Mutating a nanobody against a BrnT family toxin

The target is a BrnT family toxin from Chloroflexota, possibly a single domain of it: MEYKIINHCRCGQVNVYRFWWDEQNIEHIANHGVEPYEAELVIAHARLIRKAGRGKYVAYGQTDSGRYLMVVYAPKDRSRLRVVTARDMTLNEKRQFRN

The starting binder is a 126-residue nanobody: EVQLVESGGGLVQPGGSLRLSCAASGRTPIFGYMAWYRQAPGKGRELVAGIDYFGNTNYADSVKGRFTISRDNAKNTLYLQMNSLRPEDTAVYYCVATYSLAFDYGGYDGGALAYWGQGTLVTVSS

Folding the sequences together gives this model.
Amino acid sequence: MEYKIINHCRCGQVNVYRFWWDEQNIEHIANHGVEPYEAELVIAHARLIRKAGRGKYVAYGQTDSGRYLMVVYAPKDRSRLRVVTARDMTLNEKRQFRN
Amino acid sequence: EVQLVESGGGLVQPGGSLRLSCAASGRTPIFGYMAWYRQAPGKGRELVAGIDYFGNTNYADSVKGRFTISRDNAKNTLYLQMNSLRPEDTAVYYCVATYSLAFDYGGYDGGALAYWGQGTLVTVSS
């Protein structure tokens, strides 16, 4: 299991990642009822991150309210990530995540 | 398109107070981070204060103890209470909002999606 730390830091501390939001990915996750900050939290606190091929990663985790999400993301550049999609976990995904 | 509208600027004597507000137009996703930047004549924009969705705040050293940032997440509204104002606080104050939980205008977030208001003028003069 690999964790990423995302900080709101201007003190010179190294941030692991920043996020790239555009109208397309905002609208896409809104179709699944996901707010941008929820996707960021899941990536930042993910208990499970897997490679999905083609430079993409899948994070599984819970939001601050306990919502179970799956979030697909990819590097935008050296320091930023772009969320590709985000949605509630399926029943099977929840079972695997909990075990 | 999202529009941010600032209000509450004006002319005030040194030692006075002002309260700035910033509201988002329409129904938008909840912003992850909101901030006040200011720009004095002949200078670049500088961060004054920022606040994320969870209420974590950061302040420029020059305003700590005098300014208080706050937000109403349900309304996507941002506030700045400015007390003990000084002539060097004179500037145009801009509201900025992003959907990310963090924003650094002068660094890594160049070209990233951010919404800026038109600005509200604060003049502190005896």
């Amino acid at each position: 299991m690999e964790y990423k730390i995302i900080n709101h830091c201007r003190c010179g501390q190294v941030n692991v990642y920043r996020f790239w939001w555009d109208e397309q990915n905002i609208e896409h996750i809104a179709n699944h009822g996901v707010e941008p900050y929820e996707a960021e939290l899941v990536i930042a606190h993910a208990r499970l991150i897997r490679k999905a091929g083609r430079g993409k990663y899948v994070a599984y985790g819970q939001t601050d309210s306990g919502r179970y999400l799956m979030v697909v993301y990819a590097p935008k550049d050296r320091s930023r990530l772009r969320v590709v999609t985000a949605r509630d976990m399926t029943l099977n995904e929840k079972r695997q995540f909990r075990n | 398109e999202v529009q941010l509208v600032e209000s509450g600027g004006g002319l005030v004597q040194p030692g006075g107070s002002l309260r700035l507000s910033c509201a988002a137009s329409g129904r938008t996703p909840i912003f992850g981070y909101m901030a006040w930047y200011r720009q004095a004549p002949g200078k670049g924009r500088e961060l004054v204060a920022g606040i994320d969705y969870f209420g974590n705040t950061n302040y420029a050293d020059s305003v700590k103890g005098r300014f208080t940032i706050s937000r109403d997440n349900a309304k996507n509204t941002l506030y700045l209470q400015m007390n003990s104002l000084r002539p060097e606080d004179t500037a145009v104050y801009y509201c900025v909002a992003t959907y990310s939980l963090a924003f650094d205008y002068g660094g890594y977030d160049g070209g990233a999606l951010a919404y800026w208001g038109q600005g509200t003028l604060v003049t502190v003069s005896s």

The site combines helical target residues, including I26, P36, Y37, E40 and L41, with a loop running from R18 to D22, other loop residues such as Y3, E35 and D64, and R80 on a strand. Numbering is sequential along each chain, and residues not identified as the target's belong to the binder.

All structures and outcomes here are a model's predictions, plausible but not experimentally verified. Each trial mutates the best design so far, called the template, and is compared with it.

Trial 1 combines F54Y in CDR2 with G111A in CDR3. F54 rests against target Y37, L41 and D64, while G111 only grazes target W20 and R80. The pair underperforms in silico. The pose shifts, Y54 gains a hydrogen bond to target D64 but leaves Y37 and L41, and A111 makes no lasting contact. Lost hydrophobic packing may be responsible, though neither mutation is isolated.

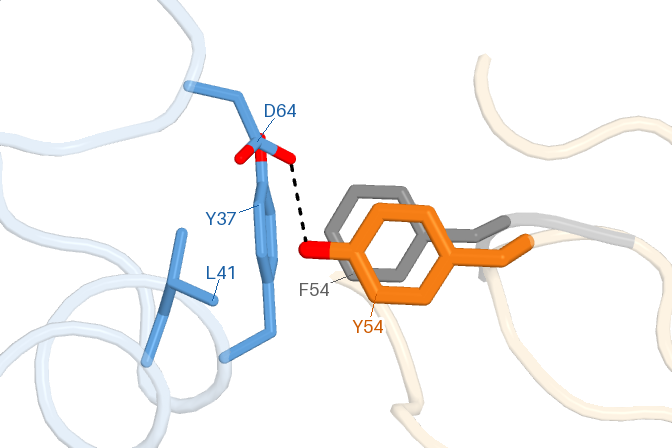
F54Y near target Y37, L41 and D64, with the old side chain gray, the new one orange and target residues blue. Throughout, dashed lines are the polar contacts of just the one model drawn; a bond that most other predictions lack is treated as absent in the text.

Trial 2 makes L101Y in CDR3. The leucine lies against target Y37 and L41, and its backbone hydrogen-bonds to target E40. The variant is expected to be a weaker binder. Tyrosine keeps these contacts and adds packing with target Y3 and E40, which suggests that shape matters more here than reach.

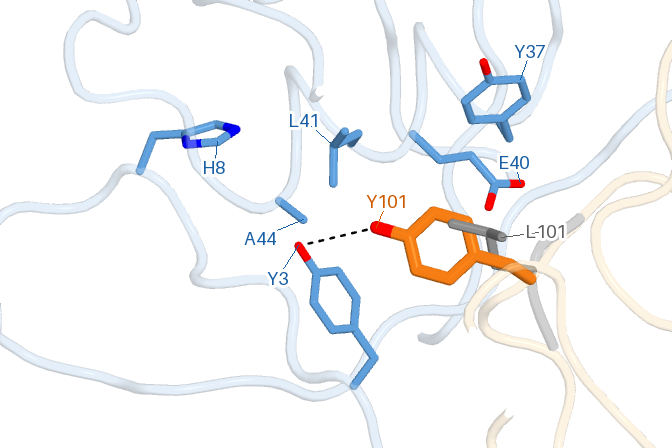
L101Y among target Y3, Y37, E40 and L41.

Trial 3 replaces the same leucine with a polar ring, L101H. It scores below the template. Histidine adds a hydrogen bond to target E40 and packs with Y3 and E40, but gives up target Y37 and L41, while binder F54 loses target D64. The polar contact probably cannot repay the lost hydrophobic ones.

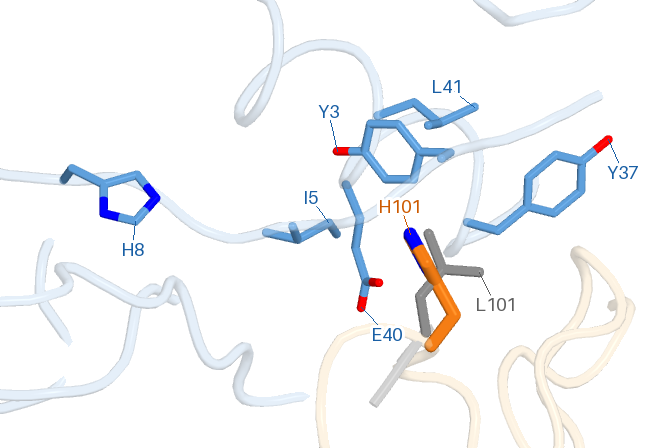
L101H among target Y3, Y37, E40 and L41.

Trial 4 makes N58S at a CDR2 position with no persistent target contact. The prediction is essentially unchanged. Although binder Y108 now meets target R80, serine also stays clear of the target, which likely explains the indifference.

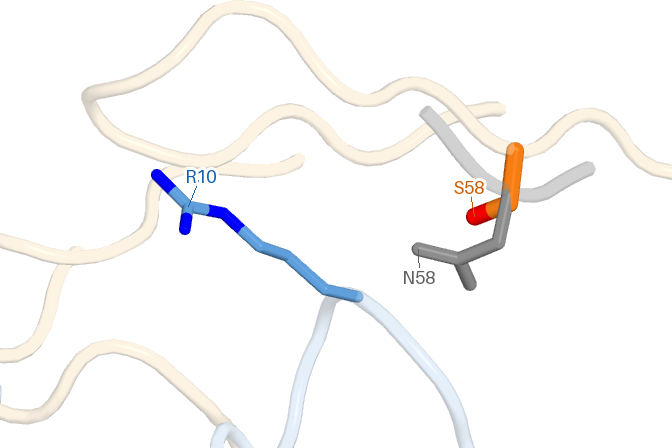
N58S with target R10.

Trial 5 makes S100Y in CDR3, where the serine hydrogen-bonds to target E40. This is predicted to be severely damaging. The model can no longer place the nanobody reliably, possibly because a large ring does not fit where the serine sat.

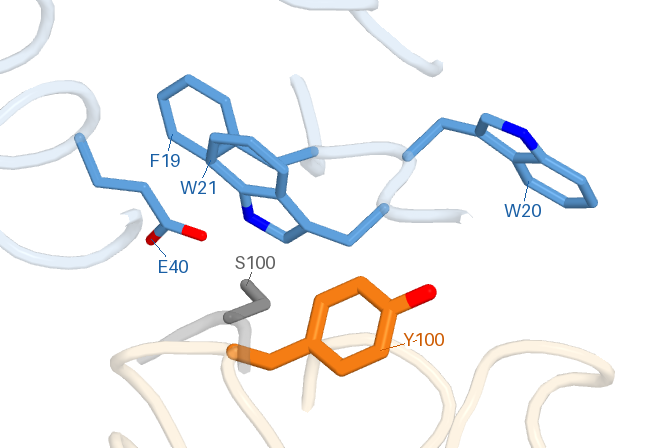
S100Y with target F19, W20, W21 and E40.

Trial 6 makes I30S in CDR1. The isoleucine leans on target E35 and Y37, with a backbone hydrogen bond to E35. The result is a predicted gain, and this design becomes the template. Serine retains the backbone bond and sheds the packing. A small polar side chain may be a better neighbor for the charged glutamate.

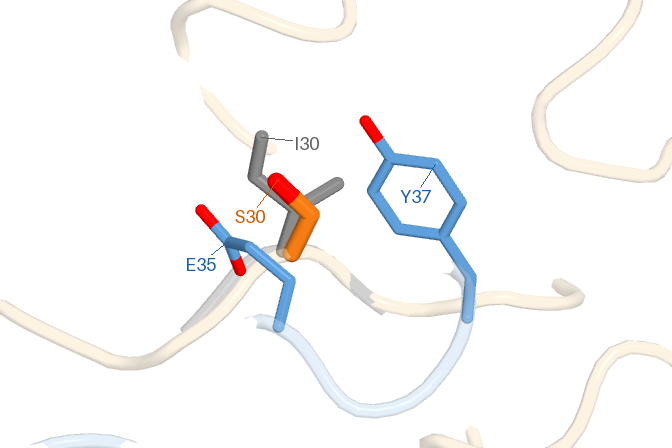
I30S beside target E35 and Y37.

Trial 7 pairs A112D with L113F in CDR3. A112 brushes target W20, W21 and R80; L113 sits against target W21 and D22 and shares a backbone-to-backbone hydrogen bond with W21. The double mutant scores below the template. D112 settles against target W20, but F113 has no stable contact. Losing the backbone pairing is a plausible cost, although either mutation could contribute.

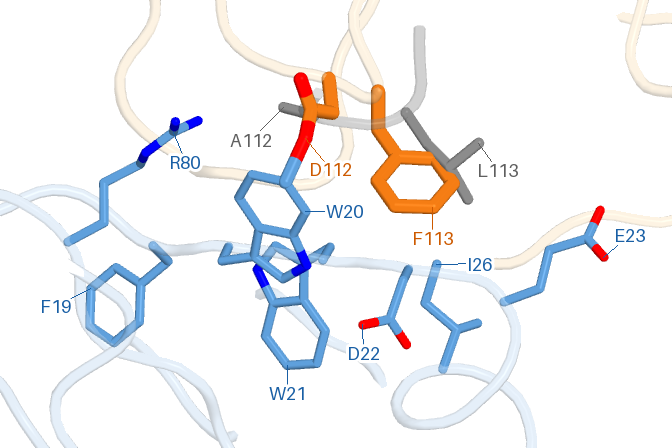
A112D and L113F near target W20, W21, D22 and R80.

Trial 8 makes G111W, enlarging the glycine that skims target W20 and R80. A predicted loss follows. Tryptophan finds no steady partner, and the loop may need glycine's small size or backbone freedom, a reading also consistent with trial 1.

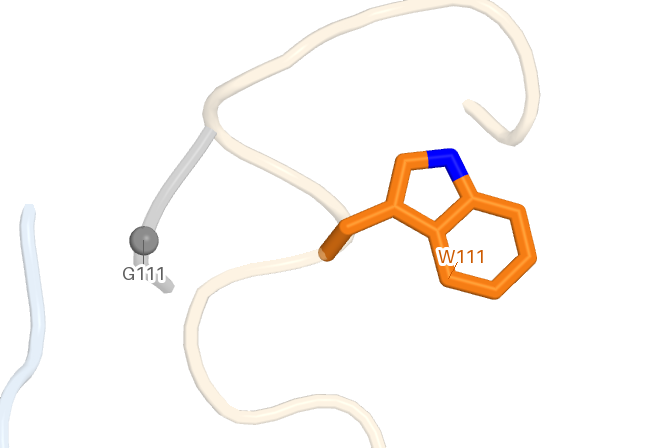
G111W, with the old binder overlaid on the new pose and no target residue close enough to draw.

Trial 9 makes Y108F, removing the hydroxyl from a CDR3 residue in light contact with target R80. The mutation is predicted to be tolerated, without a gain, and the template stays. Phenylalanine touches that arginine just as faintly, so the hydroxyl seems unimportant.

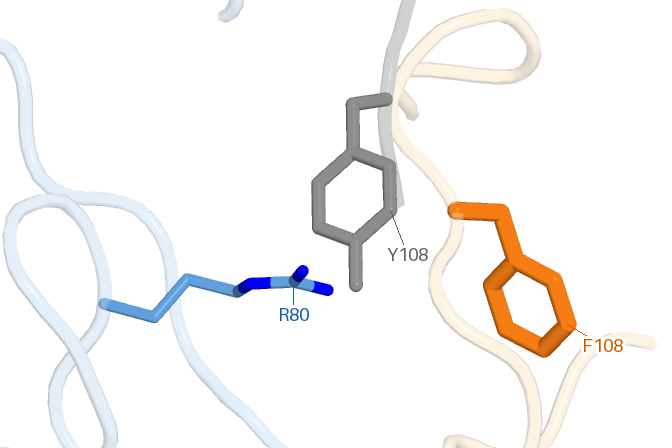
Y108F near target R80, with the old binder overlaid on the new pose.

Trial 10 makes A112S at the alanine that brushes target W20, W21 and R80. It outperforms the template in silico and is carried forward. Serine packs against target W20 and hydrogen-bonds to the backbone of target W21, although binder L101 loses a contact with target Y3. The small hydroxyl probably helps fasten CDR3 to the target loop.

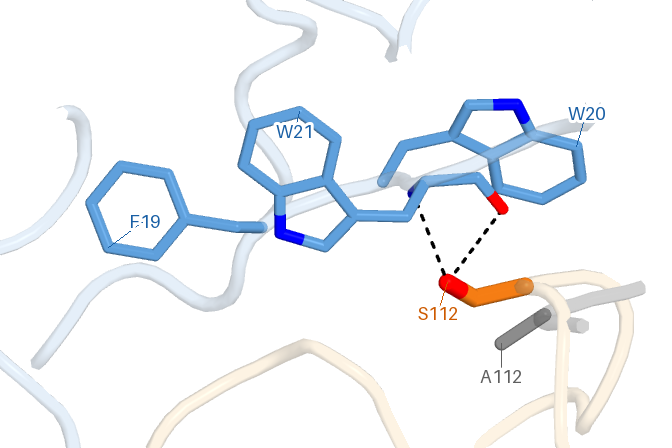
A112S beside target F19, W20 and W21.

Trial 11 makes S30L. In this template, the serine contacts target Y37 and bonds through its backbone to target E35. The variant is expected to be a weaker binder. Leucine keeps the bond but lies against target E35 instead of Y37. As with isoleucine, a greasy side chain beside that charge appears unfavorable.

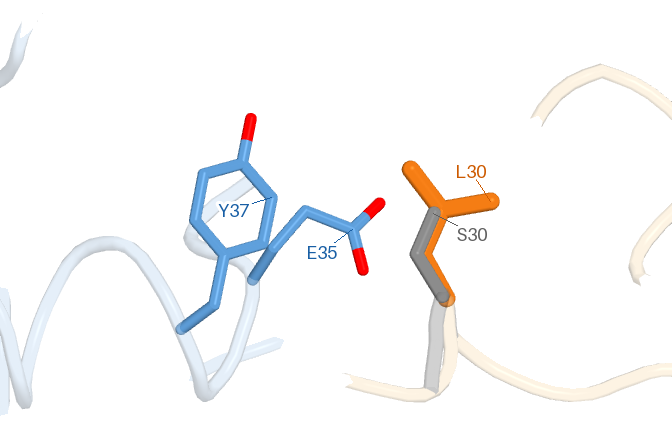
S30L beside target E35 and Y37.

Trial 12 makes D104Q in CDR3, where the aspartate just reaches target R18. It scores about level with the template and is not kept. The pose shifts and glutamine hydrogen-bonds to that arginine, perhaps trading a loose charge attraction for a bond of similar worth.

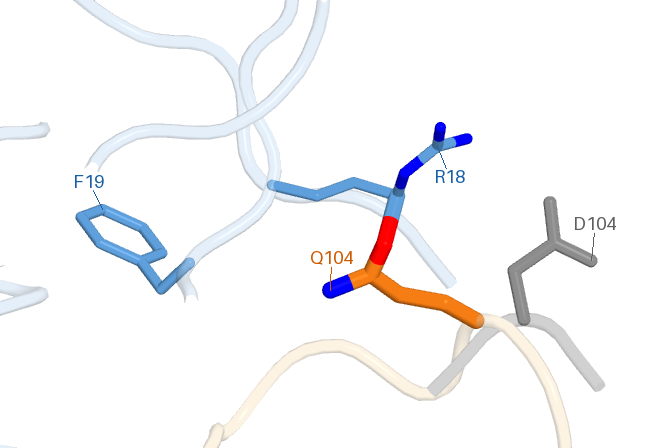
D104Q near target R18 and F19.

Trial 13 makes S100K, putting a positive charge in place of the serine bonded to target E40. The mutation is predicted to be damaging. The pose moves, lysine only grazes target F19, W21 and E40, and binder S112 loses its packing with target W20. Together with S100Y, this suggests that a short side chain matters more than a complementary charge.

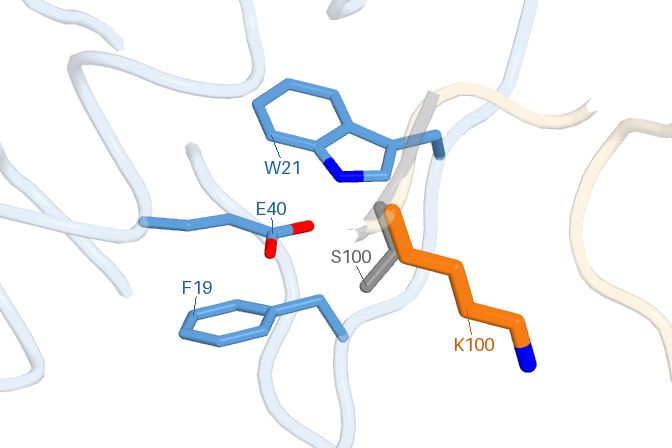
S100K with target F19, W21 and E40.

Trial 14 makes Y33S at a CDR1 residue lacking any stable target contact. It underperforms in silico. Serine makes none either, but the pose shifts. Binder P29 loses target I26, and binder F54 loses target Y37 and D64, despite new contacts elsewhere with target E35, Y3 and R18. The tyrosine may support the binding loops from within the nanobody.

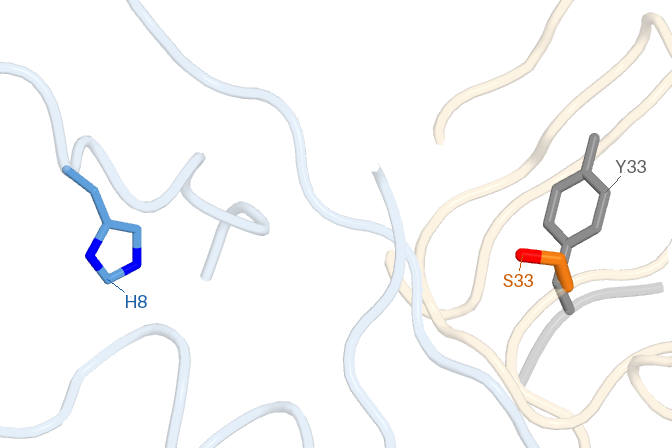
Y33S with target H8.

Trial 15 makes S112D, replacing the serine that engages target W20 and the W21 backbone. The outcome is a predicted loss. In a shifted pose, aspartate scarcely touches either tryptophan, though binder S30 gains a hydrogen bond to target E35. A carboxylate cannot donate a hydrogen bond as a hydroxyl can, and its charge may also have hurt in trial 7.

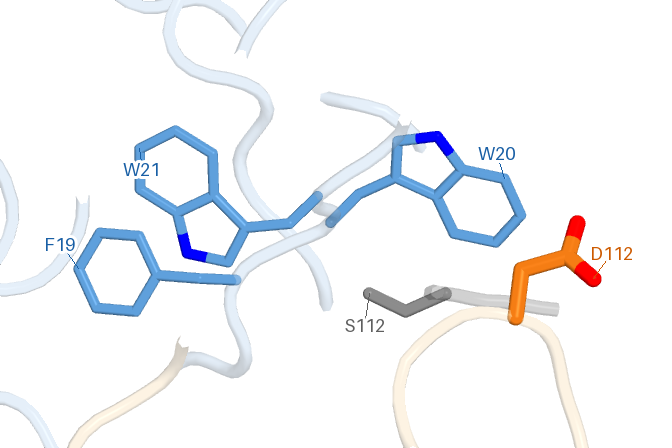
S112D beside target F19, W20 and W21.

Trial 16 makes L101F. The leucine now nestles against target Y37, E40 and L41, with backbone hydrogen bonds to target H8 and E40. The variant scores far below the template. Phenylalanine keeps the packing, but the pose shifts and the bond to target H8 disappears, while binder D109 gains a salt bridge to target R80. These contacts hardly explain so large a drop, but every ring tried here fares worse than leucine.

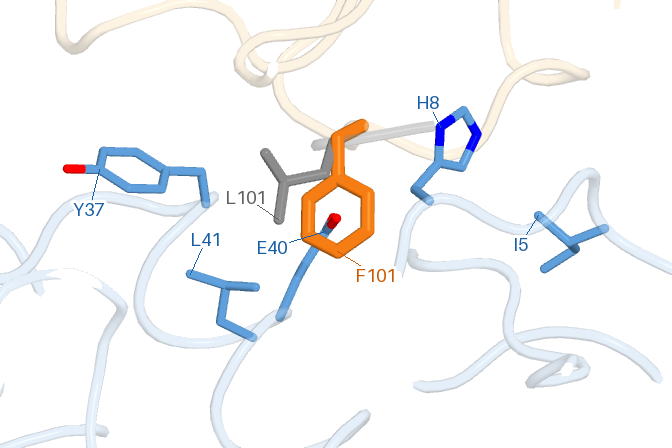
L101F among target H8, Y37, E40 and L41.

Trial 17 combines Y105P and Y108L in CDR3. Y105 has no regular target partner, and Y108 lightly touches target R18 and S79. The pair is predicted to be advantageous, and both enter the template. Neither new residue holds a target contact, but the pose shifts and binder Y53 regains the hydrogen bond to target Y37 that it had at the start. The benefit may come from loop shape, and cannot be assigned to either mutation alone.

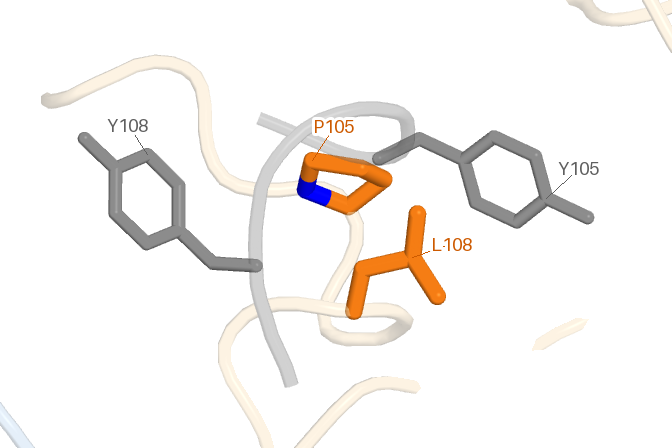
Y105P and Y108L, with the old binder overlaid on the new pose and no target residue close enough to draw.

Trial 18 joins Y53P in CDR2 with A102L in CDR3. Y53 packs against and hydrogen-bonds to target Y37, while A102 grazes target E40. This design underperforms in silico. P53 keeps the packing without the bond, and L102 reaches target Y3 and R18. Elsewhere, contacts with target E35 and R18 grow, but binder P29 loses target P36 and binder S30 loses target Y37. A looser fit on the helix may outweigh the additions, with either mutation potentially responsible.

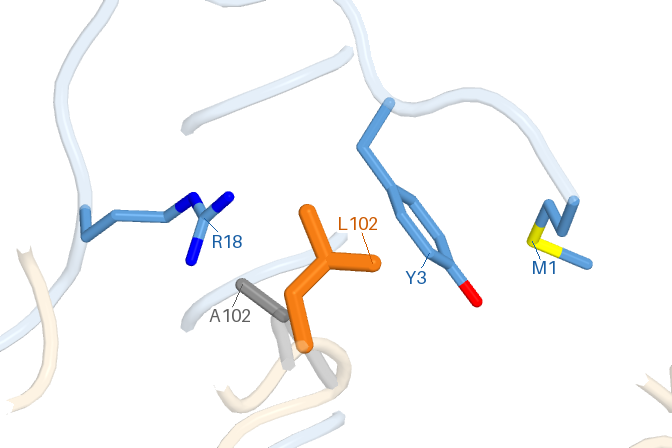
A102L near target M1, Y3 and R18.

The best design comes from trial 17, carries I30S, Y105P, Y108L and A112S, and is expected to be a far stronger binder than the starting nanobody: EVQLVESGGGLVQPGGSLRLSCAASGRTPSFGYMAWYRQAPGKGRELVAGIDYFGNTNYADSVKGRFTISRDNAKNTLYLQMNSLRPEDTAVYYCVATYSLAFDPGGLDGGSLAYWGQGTLVTVSS

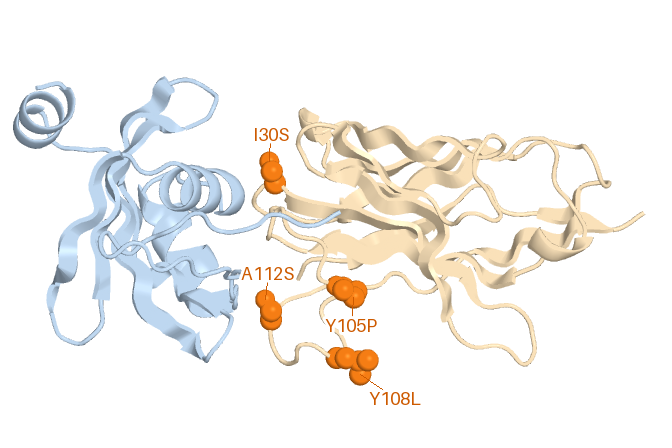
The final complex, with the target pale blue, the binder pale orange and the mutated side chains as orange spheres.

The predictions favor a binder that holds both the target's P36 to L41 helical stretch and its loop around W21. In the confidently modelled final interface, binder Y53, F54 and L101 gather around target Y37, with F54 and L101 also covering target L41. Binder P29 and Y99, neither of which was varied, cover target I26 and P36. The favored side chains are aromatic at 53 and 54, although these were changed only in pairs, and aliphatic leucine at 101.

At the polar contacts, the predictions prefer serine. Binder S30 bonds through its backbone to target E35, S100 bonds to target E40, and S112 bonds to the backbone of target W21, beside the backbone pairing made by binder L113. The model disfavors rings at 101, bulk at 100, large hydrophobic residues at 30 and negative charge at 112. It also favors keeping Y33 and G111, and taking P105 and L108 together, so residues with little direct contact deserve care, probably because they shape the loops that meet the target.